The target is NapF, a ferredoxin-type protein from Aeromonas.

Target sequence: MSQGVDPTRRALLRGRIRPVTASLPLPWALPWQAFVAGCDRCQACLHACPQQIIVPGEGGFPTVDVQRNHCTFCRACADACPKALFVPATERPWSLIATLSSACLAKQRVFCQSCRDSCEPAALTFSPAPGGIAQPRIDAAACNGCGECVVACPAGAIAIGQPLAESQEING

The binder is a helical minibinder of 69 residues, starting from this sequence: DLEKIYLFQFKILARKYKRLGSFEKVFKIMKRHFNEMPESQKKYYIEALRLFSKEHPVFKKAYEYFKKQ

Predicted structure:
């Protein structure tokens, strides 16, 4: 049986183990509090994912990791879950979007458009810019958060996460 | 190192080839990349493709095409 070492403390040891990061939800999952309240950590969703992007996260609860593969929105994880923890397929899978950082090669005058070529909803476009290398732009409204652009980026310049809520900017 | 960057990009294209089942679509993407990249970067693209095609023969015809450009 699992024993008393706190996974969070173990994950934070001295840069040789990646910290346990904030969880990404499974597609169509109920809001986190409701999901955790019902999830028995059986790992059926993890084993069902054909992309193998569902991994154990904080507390043994499932989370999505798009560093090696992406979500195809197949719903296998929801269909495998023996609990009522997922909204109907007619709902949006999640609100996750891609964001770019300054590590992007195009921002450093190196030609690269791999993220555009991987983006099926065409949320990633490149526009001409002074200096001759087109610059990337993400249309958050078109982005489905699948994570394929993360896999395609040679510089680790793209992350998937929750969008910034506009109302928090002022009421914060 | 541009050659390493382009080798990584070819790995992504090989993955796309496996999913699509059509090298023609991948080749169209490669032609767009080559036409849009700065002239000074093209030699690194061609050299990376030479190396990649040794391990991935389906890319050999693309290498032969681009080395003539």
């Amino acid at each position: 049986m699992s024993q008393g070492v706190d996974p969070t403390r173990r994950a934070l040891l001295r840069g040789r183990i990646r910290p346990v990061t904030a969880s990404l939800p499974l597609p169509w999952a109920l809001p986190w509090q409701a999901f955790v309240a019902g999830c028995d950590r059986c790992q059926a969703c993890l084993h069902a994912c054909p992309q193998q992007i569902i991994v154990p996260g904080e507390g043994g609860f499932p989370t999505v990791d798009v560093q090696r593969n992406h979500c195809t929105f197949c719903r296998a994880c929801a269909d495998a879950c023996p609990k009522a923890l997922f909204v109907p397929a007619t709902e949006r899978p999640w609100s996750l979007i891609a964001t770019l950082s300054s590590a992007c090669l195009a921002k450093q005058r190196v030609f690269c458009q791999s993220c555009r070529d991987s983006c099926e909803p065409a949320a990633l476009t490149f526009s001409p810019a002074p200096g001759g290398i087109a610059q990337p732009r993400i249309d958050a409204a078109a982005c489905n958060g699948c994570g394929e652009c993360v896999v395609a980026c040679p510089a680790g310049a793209i992350a998937i996460g929750q969008p910034l809520a506009e109302s928090q900017e002022i009421n914060g | 190192d541009l050659e390493k960057i382009y080798l990584f990009q070819f790995k992504i294209l090989a993955r796309k080839y496996k999913r699509l089942g059509s090298f023609e679509k991948v080749f169209k993407i490669m032609k767009r990349h080559f036409n849009e990249m700065p002239e000074s970067q093209k030699k690194y693209y061609i050299e990376a493709l030479r190396l990649f095609s040794k391990e991935h023969p389906v890319f050999k015809k693309a290498y032969e095409y681009f080395k003539k450009q």

The site on NapF combines loop residues, including V110, F111, Q113 and P154, with helical residues, including L105, D117, E148 and A152. All structures and binding outcomes here are computer predictions, not measurements. Each variant is made from, and compared with, the current lead, initially the starting design.

## Variant 1

Q: What follows from swapping I to E at position 12 and K to H at 16 in helix 1, plus R to V at 32 and E to A at 36 in helix 2?

A: Predicted binding is greatly reduced. Position 16 loses its hydrogen bond to the backbone of target D117, and 32 its salt bridge to that residue. Positions 32 and 36 stop hydrogen bonding to target Q113, while 12 no longer packs against target V151. No swap can be blamed alone.

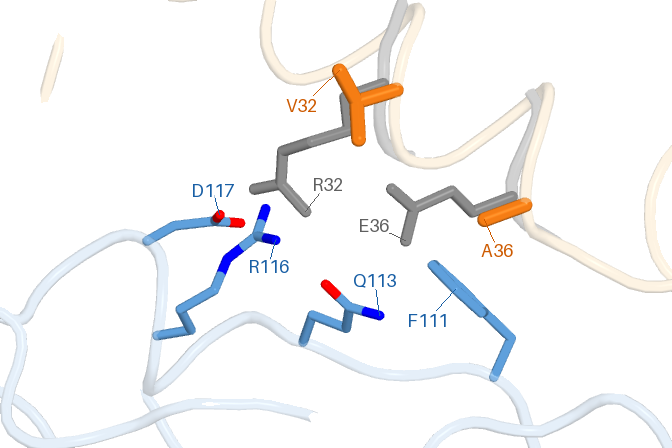
R to V at position 32 and E to A at 36, with old side chains gray, new ones orange, and target F111, Q113, R116 and D117 blue. Here and below, any dashes link polar atoms that lie close in one sampled model; the text counts only contacts that most of the models share.

## Variant 2

Q: How does L to V at position 2, early in helix 1, fare?

A: It is expected to hurt. Leucine rests against target V110, which the shorter valine hardly reaches, so length probably matters for this hydrophobic contact.

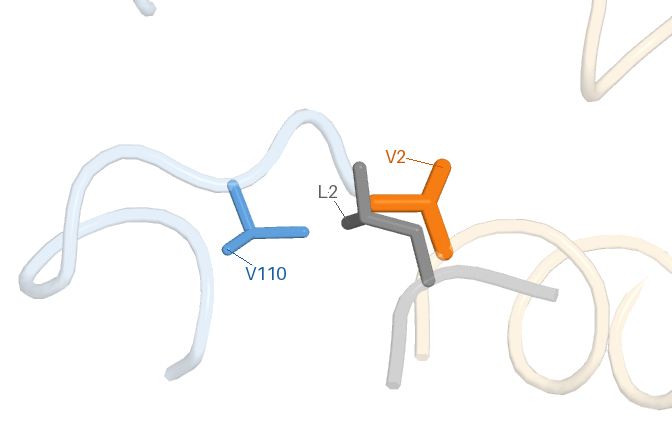
L to V at position 2, beside target V110.

## Variant 3

Q: What about L to I at position 2, Y to H at 6, I to V at 29 and Q to I at 41, spread over three helices?

A: The predicted effect is strongly negative. Binder Q41 hydrogen bonds to the backbone of target R109 and F111, whereas isoleucine only packs against F111. Position 2 leaves target V110, position 6 loses its faint contact, and 29 stays against target D117. Hydrogen bonds to target Q113 also disappear, and new salt bridges elsewhere apparently cannot compensate.

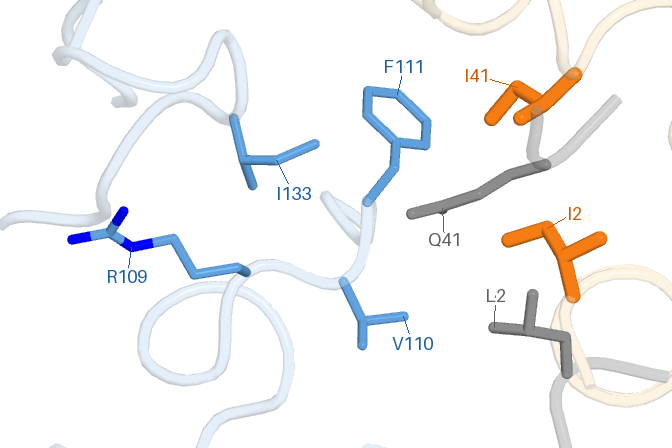
Q to I at position 41 and L to I at 2, with target R109, V110 and F111.

## Variant 4

Q: What does I to K at position 5, in helix 1, do?

A: Predicted binding is sharply reduced. Lysine keeps the packing against target L105 and adds V110, but probably pays for bringing a charge into a hydrophobic patch. Despite gains elsewhere, binder F8 also loses target C153 and P154, and binder I12 loses target V151.

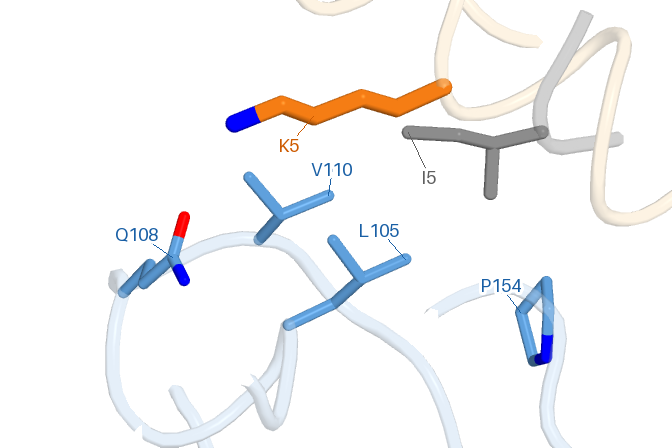
I to K at position 5, near target L105, V110 and P154.

## Variant 5

Q: What happens with F to Y at position 8, I to K at 12 and R to V at 15 in helix 1, plus Q to M at 41 in helix 3?

A: The combination is predicted to be harmful. Tyrosine gains a hydrogen bond to the backbone of target V151, and lysine touches V151 but not A152. Valine gives up hydrogen bonds to target R68 and N69, and methionine trades those to the target R109 and F111 backbone for packing. These polar losses may outweigh the gains.

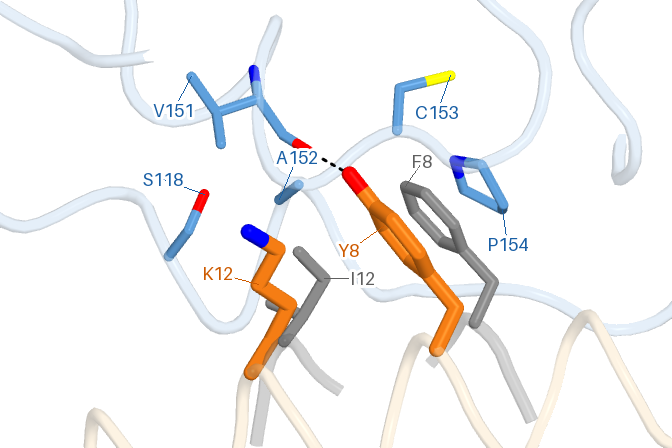
F to Y at position 8 and I to K at 12, with target V151, A152 and P154.

## Variant 6

Q: How does the loop after helix 2 respond to P to W at position 38?

A: Predicted binding is reduced. Tryptophan keeps proline's contact with target I133 and adds R109 and G132, so the contacts do not explain the drop. Proline's rigidity may help shape the loop.

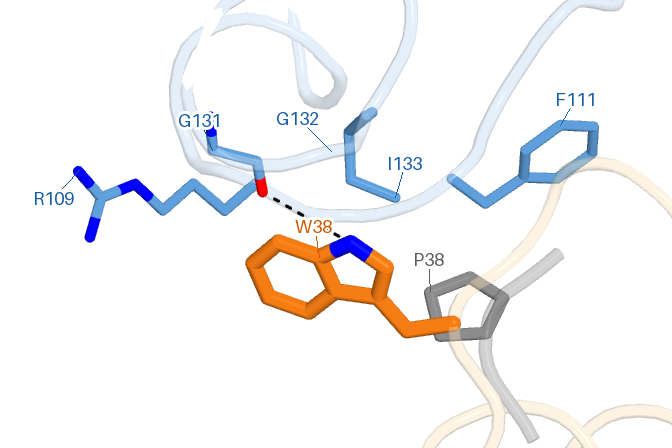
P to W at position 38, with target R109, G132 and I133.

## Variant 7

Q: What comes of I to V at position 12, in helix 1?

A: Predicted binding is improved, and this becomes the current lead. Valine stays against target A152 but leaves V151. Binder Q9 gains a hydrogen bond to the target F111 backbone and binder R19 a salt bridge to target E120, while binder R15 and I29 lose contacts. The smaller side chain may let the helix settle differently.

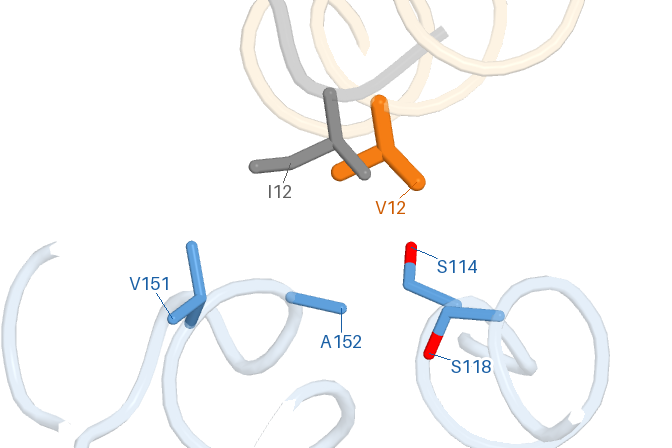
I to V at position 12, near target V151 and A152.

## Variant 8

Q: What is the effect of H to E at position 33, in helix 2?

A: It is expected to hurt badly. Both side chains lie against target F111, but histidine hydrogen bonds to target D117, whereas glutamate puts a negative charge beside it and probably repels it. The new interactions of binder Q9 and R19 vanish too.

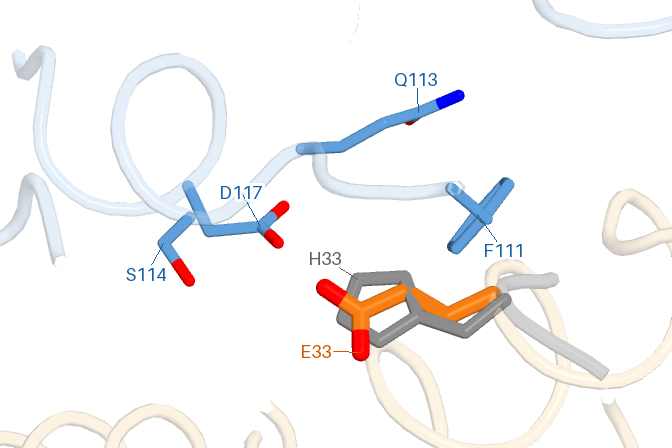
H to E at position 33, with target F111 and D117.

## Variant 9

Q: How does Y to F at position 6, in helix 1, turn out?

A: The swap is predicted to be helpful and joins V12 in the current lead. Either ring only grazes target F111, so the contacts offer no explanation. Removing the hydroxyl may suit this nonpolar neighbour.

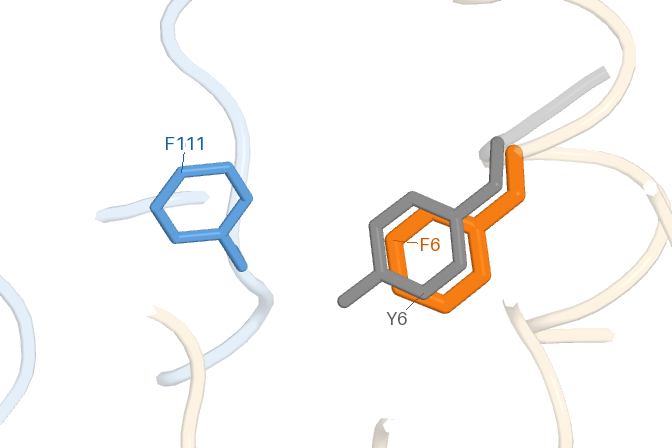
Y to F at position 6, beside target F111.

## Variant 10

Q: With binder F6 in place, what does H to E at position 33 do?

A: Predicted binding is again greatly reduced. Packing against target F111 survives, but the hydrogen bond to target D117 gives way to neighbouring negative charges, which supports the repulsion explanation.

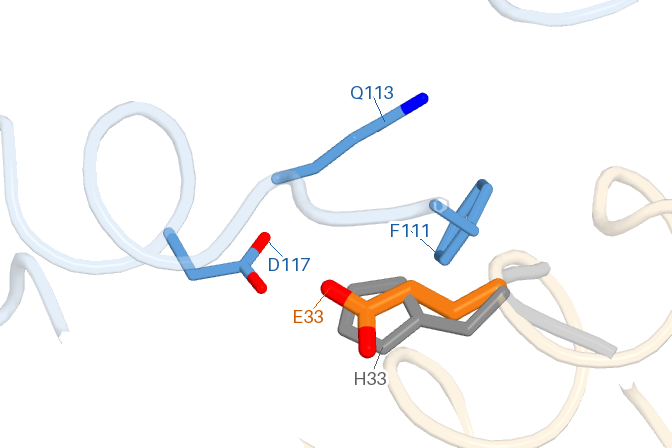
H to E at position 33, near target F111, Q113 and D117.

## Variant 11

Q: What about R to Y at position 15, in helix 1?

A: Predicted binding is essentially unchanged, and the current lead stays. Arginine now only brushes target V151, and tyrosine sits just as loosely by target H70 and E148, so little seems at stake.

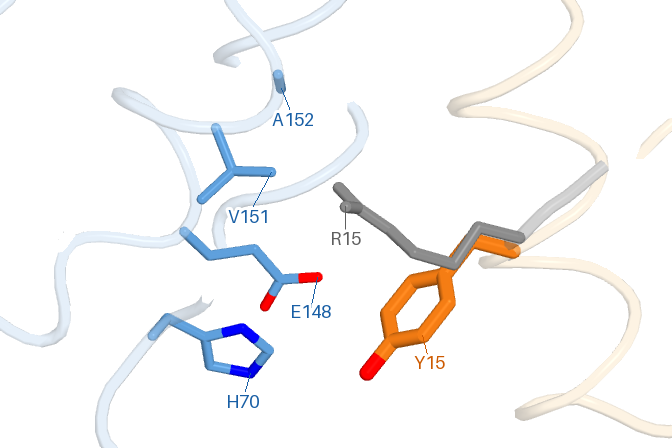
R to Y at position 15, with target H70, E148 and V151.

## Variant 12

Q: What follows from R to Q at position 19, further along helix 1?

A: It is predicted to be harmless, but brings no clear gain and is not kept. The salt bridge to target E148 becomes a hydrogen bond, which may be an adequate substitute.

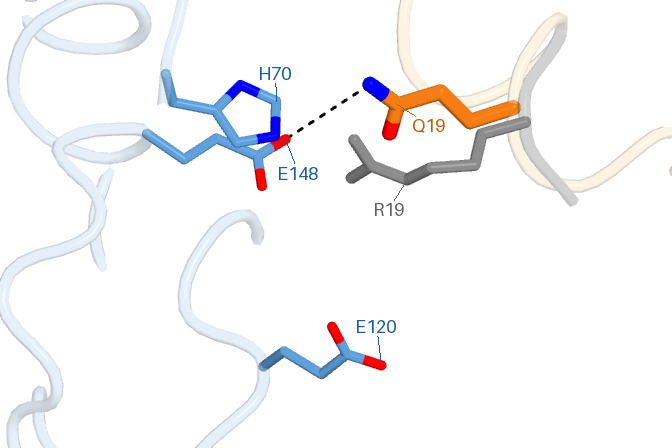
R to Q at position 19, near target E120 and E148.

## Variant 13

Q: How do K to E at position 4, F to N at 8, Q to G at 9 and F to L at 10, all in helix 1, fare together?

A: The predicted effect is positive, and all four enter the current lead. Asparagine hydrogen bonds to the backbone of target A152, keeping the contact with P154 but not C153. Glycine gives up glutamine's contacts with target F111 and C112, while positions 4 and 10 have no stable contact before or after. Binder V12 and L13 now reach target D117, perhaps because smaller side chains let the helix approach, though no swap is tested alone.

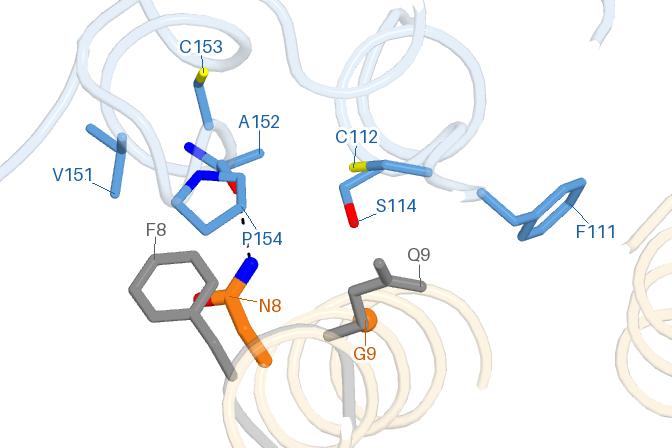
F to N at position 8 and Q to G at 9, with target F111, C112, A152 and P154.

## Variant 14

Q: What does R to M at position 15, in helix 1, do?

A: The predicted effect is about neutral, and arginine stays. It only skims target A152, and methionine makes no lasting contact, again suggesting a peripheral position.

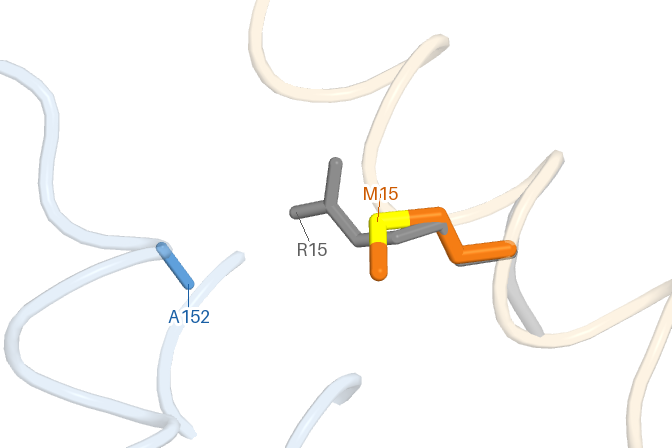
R to M at position 15, beside target A152.

## Variant 15

Q: What happens with E to K at position 36, in helix 2?

A: This is predicted to be very harmful, and glutamate stays. It accepts a hydrogen bond from target Q113, whereas lysine loses that bond and merely grazes target F111. A positive charge may also sit poorly near target R116.

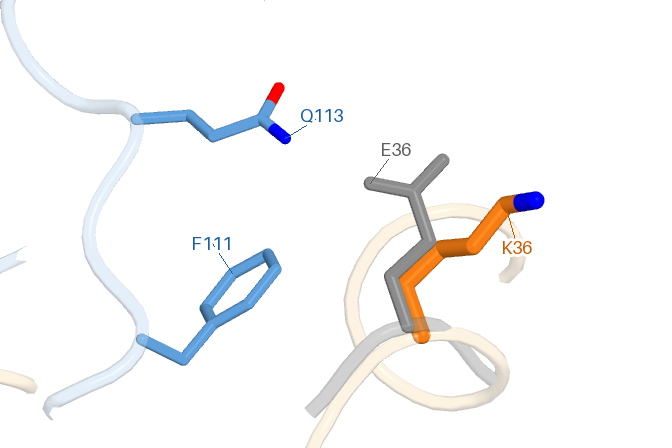
E to K at position 36, with target F111 and Q113.

## What the predictions favor

The best design is variant 13, carrying E4, F6, N8, G9, L10 and V12. Its predicted binding is greatly improved over the start, and its interface is modelled with confidence.

Final sequence: DLEEIFLNGLKVLARKYKRLGSFEKVFKIMKRHFNEMPESQKKYYIEALRLFSKEHPVFKKAYEYFKKQ

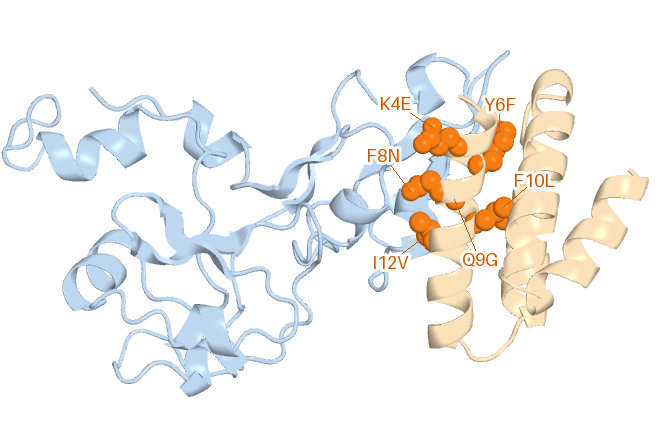
The final complex, with the target pale blue, the binder pale orange and side chains that differ from the start as orange spheres.

The predictions favor nonpolar side chains over the target's hydrophobic patch: binder L2 and I5 around target L105 and V110, binder F6 and M37 against target F111, and binder P38 against target I133. Helix 1 does well with a compact valine at 12, and with N8 and G9, although these two are supported only as part of a group.

Among polar contacts, they favor binder H33 bonding to target D117 and binder E36 to target Q113. Binder K16 and Q41, which bond to the target backbone, look worth keeping, but are changed only in combinations. Position 19 accepts arginine or glutamine opposite target E148, and 15 tolerates tyrosine or methionine.

They argue against shortening binder L2, placing lysine at 5 or 36, putting glutamate at 33 beside target D117, and replacing the loop proline with tryptophan.